# A minibinder against a DUF3846 protein from Bacillus cereus

The starting design was a 72-residue minibinder that laid three β-strands and a loop against its target, a DUF3846 domain-containing protein from Bacillus cereus. All structures and outcomes here were computed, and none was checked by experiment.

Target sequence: MKNYIRVVLVEAGNPEIKIIEKWEHTLDTVQQFVGGMIQPIRVNSSVTLWMNEEGKMQQLEPNFNLLNKEGVPVDTVVGNVIIAGTNSEGDDVSLTDEEIELLQERFINRHMFQL

Starting binder: MRGEAKRYLRLAVRDPDGEIKYLVTAFVDADGRIVRVTAVAGDAPPFSPPMSLAELSEEDRRLVLEAVRRAQ

Folding the sequences together gives this model.
């Protein structure tokens, strides 16, 4: 069965993030969007970033920097990113309204994502 | 598109206290055979890089693989 969830897309080179209400959630769609093997990176207990595992090796376009709570850059994210929810069982689920608002706030500066 | 993997599973592997020991993403082929695994320790800081099966202890590798098979 196909799984449709609400996600945020953060495309390298696009100044605006995109909220997709019904993202078709499959290995194939995620791989096609990021352009290769996918890697999940945990933001917090309920939010995951999906990106190209080999993005730096493939020299994909820089997208945004990850900053810790102190505002110190800790990594650069390259290529397209899908942000999805994760429940306590580990399943991918829709982002909540509160998580969407948080992501919109965090990406006010589109090139930095601070914890 | 290449490939061995046709889908992925995500699951929480828990210790006896009920806490998440690993948050696991398992990539499987059409027959359900495991192609690749990523694991993040439940207490890892945000943005921590995931571990591969090879980076897990032998005991934890068995625990993770059993959990993946059971979830299929």
């Amino acid at each position: 069965m196909k799984n449709y969830i609400r996600v945020v897309l953060v495309e390298a080179g696009n100044p605006e993030i995109k909220i997709i209400e019904k993202w078709e959630h499959t290995l194939d769609t995620v791989q096609q969007f990021v352009g290769g093997m996918i890697q999940p990176i945990r933001v917090n207990s309920s939010v995951t970033l999906w990106m190209n595992e080999e993005g730096k090796m493939q020299q994909l376009e820089p997208n945004f920097n990850l900053l810790n709570k102190e505002g110190v850059p800790v990594d650069t994210v390259v290529g397209n990113v899908i942000i999805a929810g994760t429940n306590s069982e580990g399943d991918d689920v829709s982002l909540t309204d509160e998580e969407i608002e948080l992501l919109q706030e965090r990406f006010i500066n589109r090139h930095m994502f601070q914890l | 598109m290449r490939g061995e993997a046709k889908r992925y599973l995500r699951l929480a592997v828990r210790d006896p206290d009920g806490e998440i020991k690993y948050l696991v993403t398992a990539f499987v082929d059409a027959d359900g055979r495991i192609v690749r695994v990523t694991a993040v320790a439940g207490d890892a800081p945000p943005f921590s890089p995931p571990m591969s099966l090879a980076e897990l202890s032998e005991e934890d590798r068995r625990l993770v693989l059993e959990a993946v098979r059971r979830a299929q």

On the binder's first strand, Y8 hydrogen-bonded to target H25 and D92 and lay against L27, I38 and W50. Binder R10 reached target T48, W50, T86 and D92, while binder A12 and R14 met target E89. On the second strand, T25 touched target W50, and F27 covered target L27 and I38. The third strand's R36 formed a salt bridge with target E53. In the following loop, F47 nestled among target I41, V43, L66, F113 and L115 and made a backbone hydrogen bond with target R42.

Each step mutated the baseline, meaning the best design so far, and was compared with it. All mutations are in the binder.

## The loop and the first two strands

The first step, F47Y, came out behind in the prediction. Tyrosine kept the backbone bond to target R42 and gained a hydrogen bond to D75, but lost contact with V43 and F113. The new polar bond probably did not repay the poorer fit in this hydrophobic pocket.

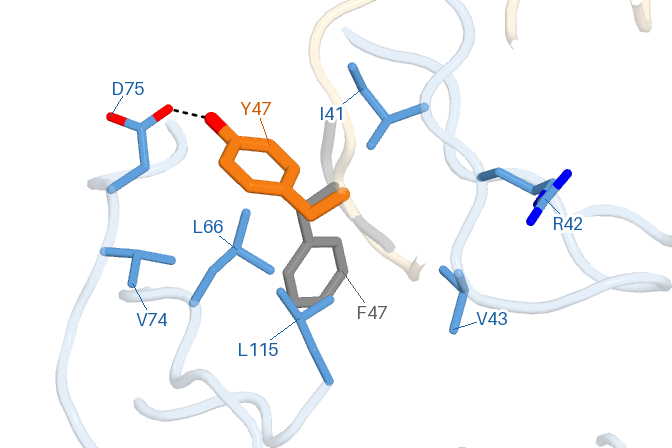
F47Y beside target I41, V43, L66 and D75, with the old side chain gray, the new one orange and target residues blue. The close-ups each come from a single predicted structure, whose polar contacts are dashed; a bond that most other predictions lack is treated as absent in the text.

With R10W+T25E, predicted affinity decreased sharply. Both original residues had rested on target W50, and the arginine had also hydrogen-bonded to target T48 and T86 and formed a salt bridge with D92. The variant had no reliable placement on the target, and this step alone could not separate the two mutations.

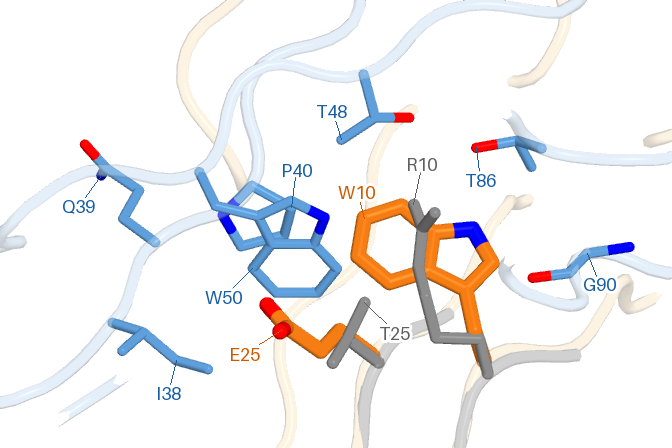
R10W+T25E laid onto the earlier design's pose, near target T48, W50 and T86.

F27L fell far behind in the prediction. The phenylalanine had covered target L27 and I38, whereas the leucine variant could not be positioned with confidence. Leucine is also hydrophobic, so the patch may need the breadth of an aromatic ring.

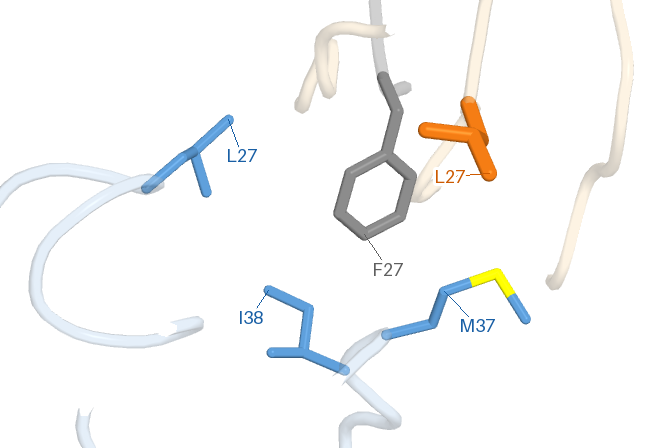
F27L with target L27, M37 and I38.

The modelled interface also deteriorated badly with F27E, which left the binding geometry uncertain. Glutamate removed the ring and offered a charge to target L27 and I38, whose side chains cannot compensate for one.

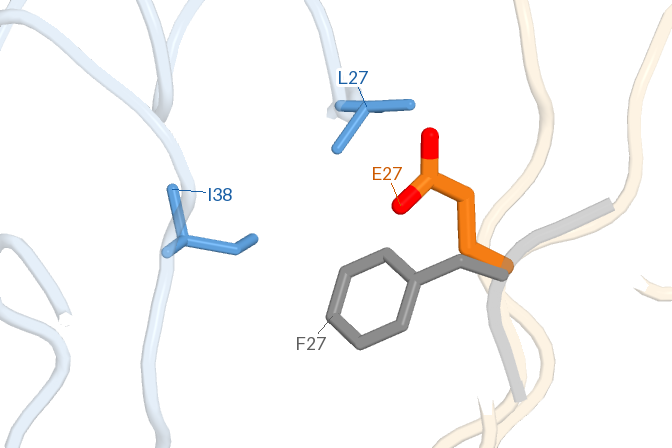
F27E laid onto the earlier design's pose, beside target L27 and I38.

R10W on its own caused a large decrease in predicted affinity, again without a dependable pose. It was therefore sufficient to explain the earlier double mutant's result, leaving the effect of T25E unknown. Tryptophan cannot replace the salt bridge to target D92, and its rigid bulk may fit poorly beside target W50.

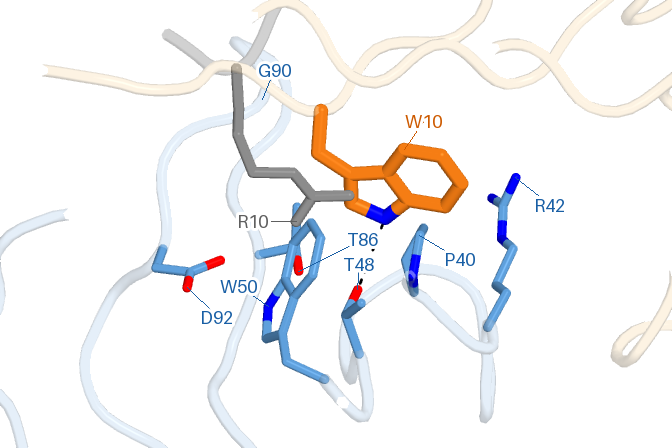
R10W among target T48, W50, T86 and D92.

For P50R, in the loop, the modelled interface deteriorated greatly. Proline had packed against target Q39 and I41, while arginine only hydrogen-bonded to Q39. The whole binder shifted, and its R10 lost the bonds to target T48, T86 and D92 despite picking up other contacts. Proline's rigid ring may have helped hold the original alignment.

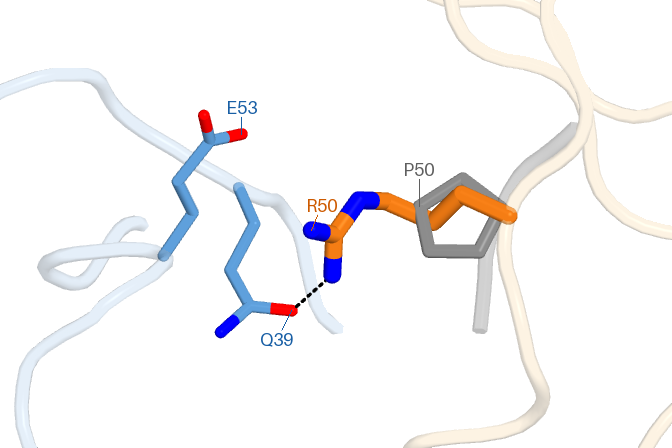
P50R near target Q39 and E53, with the old binder laid onto the new pose.

F27R came out far behind in the prediction, with no trustworthy pose to replace the ring's packing on target L27 and I38. A positive charge, a negative charge and a smaller hydrophobe had now all fared poorly here, suggesting that both shape and nonpolar character mattered. The starting design remained the baseline.

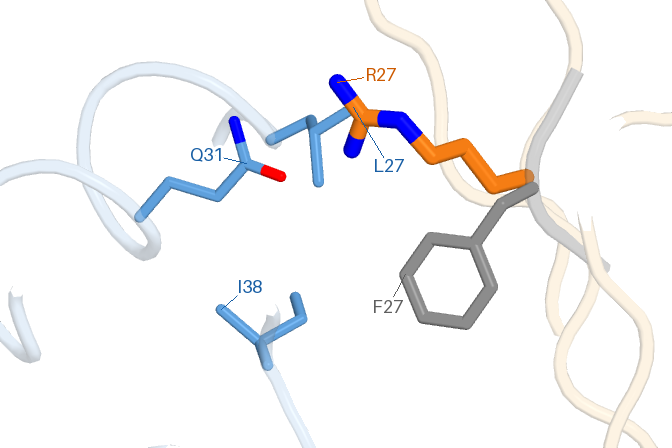
F27R laid onto the earlier design's pose, with target L27, Q31 and I38.

## The third strand and its neighbors

Predicted affinity increased with A41P, which became the baseline. The alanine on the third strand had only grazed target R42, and proline made no consistent contact. Elsewhere, the backbone of binder A44 gained a hydrogen bond to target R42, while binder R10 lost its bond to target T48. Because proline restricts backbone motion, it may have helped by shaping the entry to the loop.

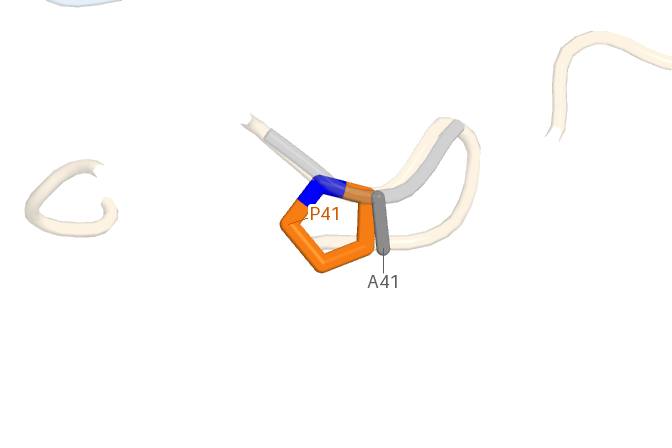
A41P, with no target residue close enough to be drawn.

The next step, A12V+L23Q+V40I, improved the modelled interface, and all three mutations were carried forward. Binder V12 still leaned on target E89 but lacked alanine's backbone bond to it. Position 23, on the second strand, remained marginal. On the third strand, valine had scarcely reached target R42, whereas the longer isoleucine packed against both I41 and R42. Meanwhile, binder R10 regained target T48, and binder F47 lost target I41 and F113. Fuller packing at position 40 was a plausible benefit, but no mutation was tested alone.

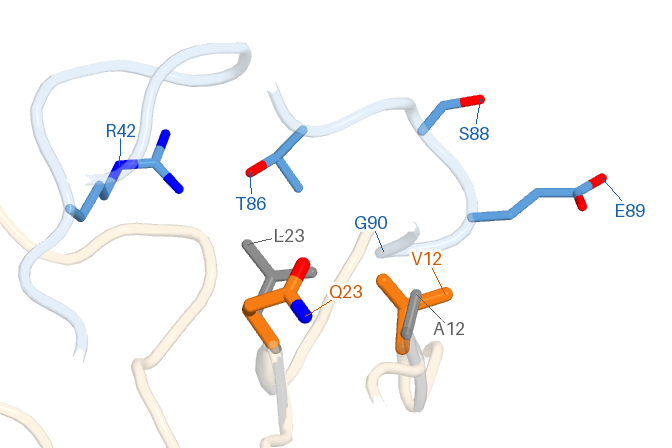
A12V and L23Q with target R42, T86, S88, E89 and G90.

L11K left predicted affinity essentially unchanged and was not kept. This first-strand leucine had merely brushed target E89 and G90. Lysine likewise only brushed E89, forming no salt bridge, so a nearby opposite charge brought no evident benefit.

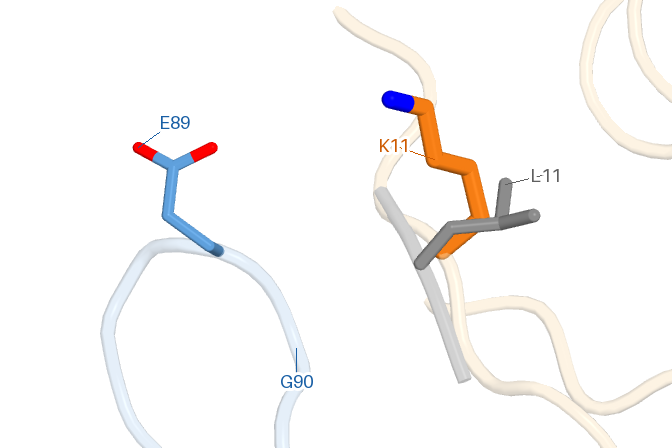
L11K near target E89 and G90.

## The loop pocket and the central sheet

Q23L+I40V+F47L came out behind in the prediction. The restored L23 packed on target T86, and the restored V40 kept target R42 but lost I41. In the loop, leucine retained target V43, L66 and the backbone bond to R42, trading V74 and Q114 for I41 and L115. The loss could have come from either reversion, from removing the aromatic ring, or from their combination.

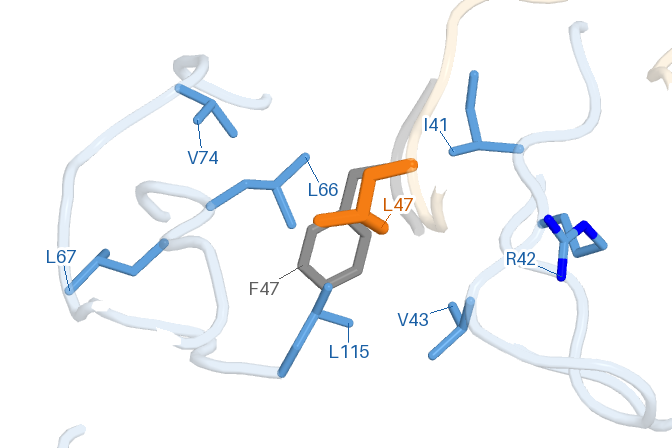
F47L, one of this step's mutations, among target I41, V43, L66, V74 and L115.

When F47Y was tried on this newer baseline, predicted affinity decreased again. Tyrosine once more hydrogen-bonded to target D75 and gave up V43, this time also exchanging V74 and Q114 for I41 and L115. The same result in two backgrounds strengthened the inference that the hydroxyl seated the ring less favorably.

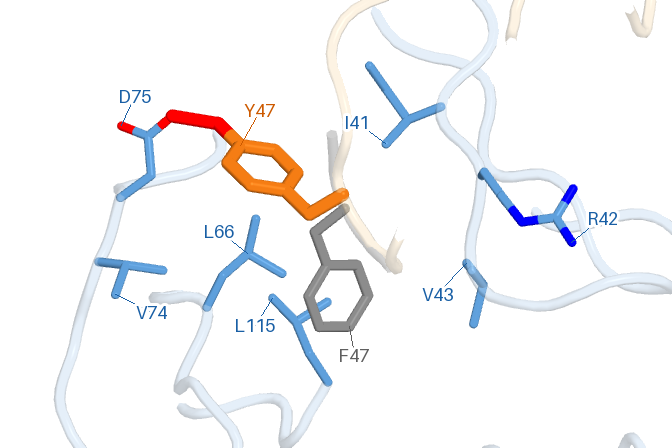
F47Y on the newer baseline, with target I41, V43, L66, V74 and D75.

D29A+T38L came out ahead in the prediction and became the baseline. Neither residue at loop position 29 made a stable target contact. On the third strand, threonine had packed on target P40, while leucine lay against Q39 instead. The binder's P41 backbone gained a hydrogen bond to target R42, its F47 recovered target I41, and its R10 lost target T48. Leucine's larger nonpolar surface may have helped, although its effect could not be separated from that of D29A.

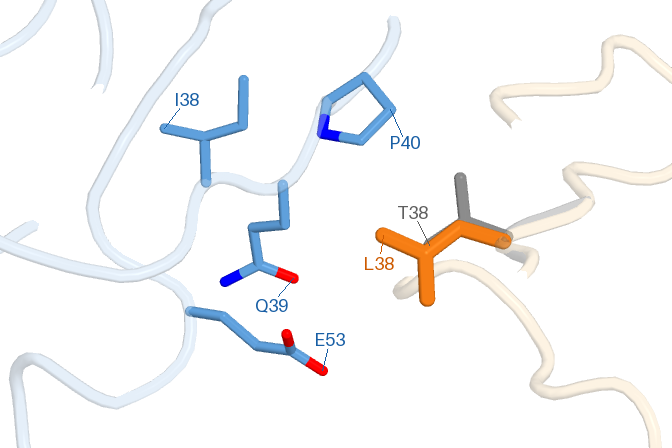
T38L beside target I38, Q39, P40 and E53.

The modelled interface deteriorated with R10L. Leucine preserved packing on target W50 and D92 and added D91, but it could form neither the hydrogen bond to T86 nor the salt bridge with D92. Together with the tryptophan result, this suggested that the site rewarded arginine's pairing of a slender chain with a charged tip.

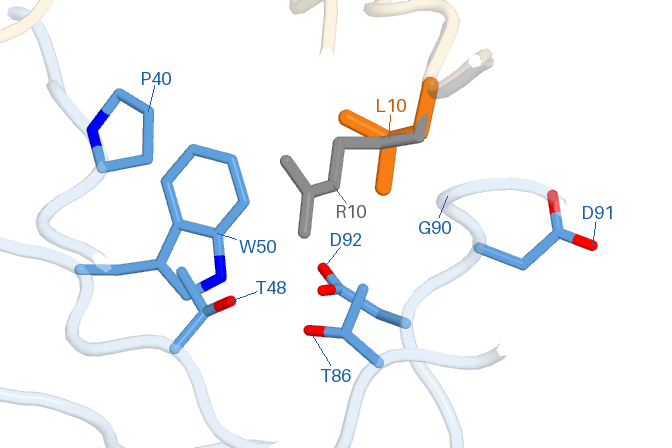
R10L among target W50, T86, D91 and D92.

F47V decreased predicted affinity. Valine kept the backbone bond to target R42 and still touched I41, L66 and L115, but no longer reached V43 or F113. Neighboring binder P46 also lost target L115. The short side chain probably left the pocket underfilled.

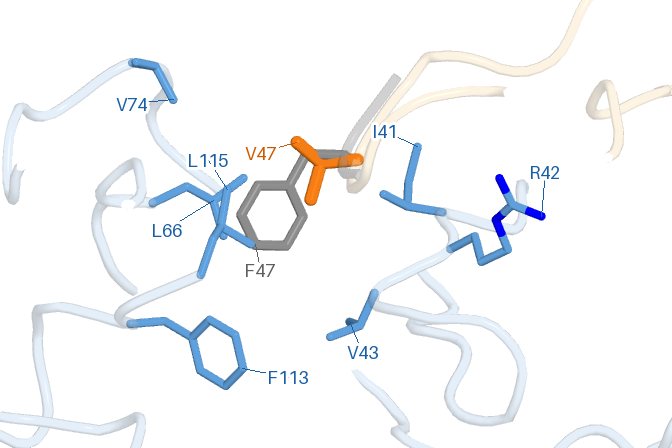
F47V with target I41, V43, L66, F113 and L115.

## Around target R42

P45Q finished about level in the prediction, so the baseline stood. Proline and glutamine at this loop position both made only glancing contact with target R42. Small gains and losses elsewhere, including a regained bond from binder R10 to target T48, had no clear net effect.

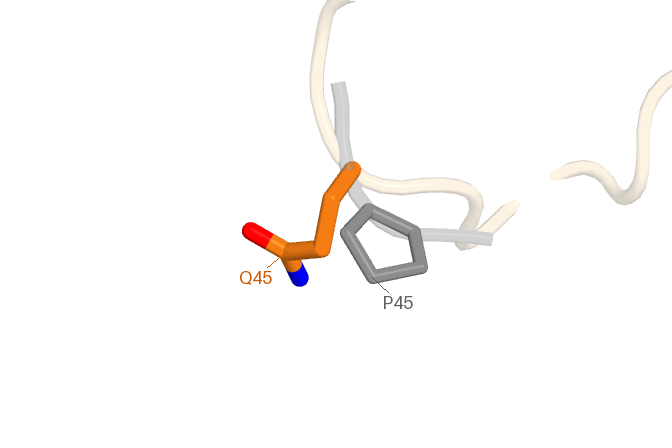
P45Q, with no target residue near enough to be drawn.

With I40F, the modelled interface deteriorated steeply. Isoleucine had packed against target P40 and R42, but phenylalanine kept only P40. Binder T25 also lost target W50, and binder L38 moved from target Q39 to P40. A new salt bridge between binder R2 and target E53 did not make up the difference. The ring was probably too bulky for a space that accommodated valine and isoleucine.

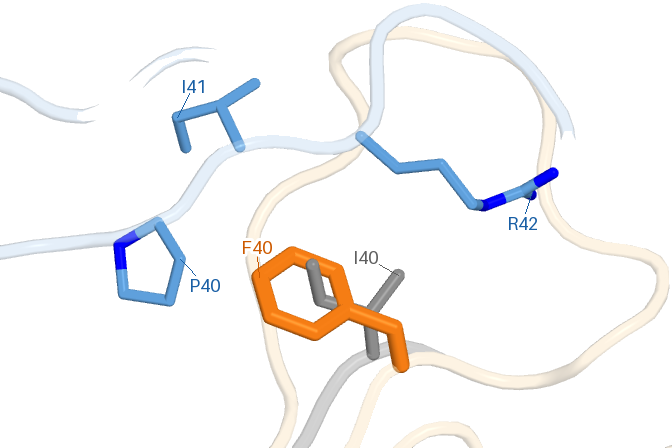
I40F beside target P40, I41 and R42.

## What this target wants from a binder

The best design carried A12V+L23Q+D29A+T38L+V40I+A41P. It came out far ahead of the start in the prediction, with a confidently modelled interface.

Final binder: MRGEAKRYLRLVVRDPDGEIKYQVTAFVAADGRIVRVLAIPGDAPPFSPPMSLAELSEEDRRLVLEAVRRAQ

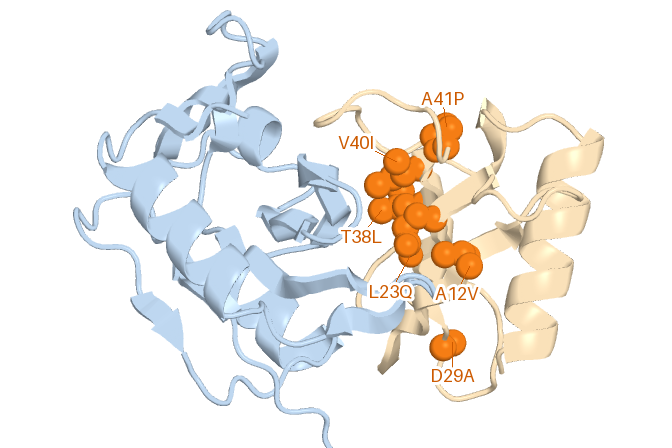
The final complex, with the target pale blue, the binder pale orange and side chains that differ from the start as orange spheres.

The predictions favored three anchors on the binder: F27 over target L27 and I38, F47 in the pocket lined by target I41, V43, L66, F113 and L115, and R10 lying on target W50 while bonding to T86 and D92. Binder Y8, R14 and R36 supplied further polar contacts throughout the accepted designs, though their importance was never tested.

Around these anchors, the predictions favored proline at binder positions 41 and 50, and medium-sized aliphatic side chains at 38 and 40 against the target's Q39 to R42 stretch. Binder L38 and I40, however, were gained only alongside other mutations. Positions 11 and 45 each tolerated a polar replacement.

The changes to avoid, according to the predictions, were shrinking either phenylalanine, placing a charge at 27 or a hydroxyl at 47, exchanging R10 for a hydrophobe, putting arginine at 50, and crowding position 40 with an aromatic ring.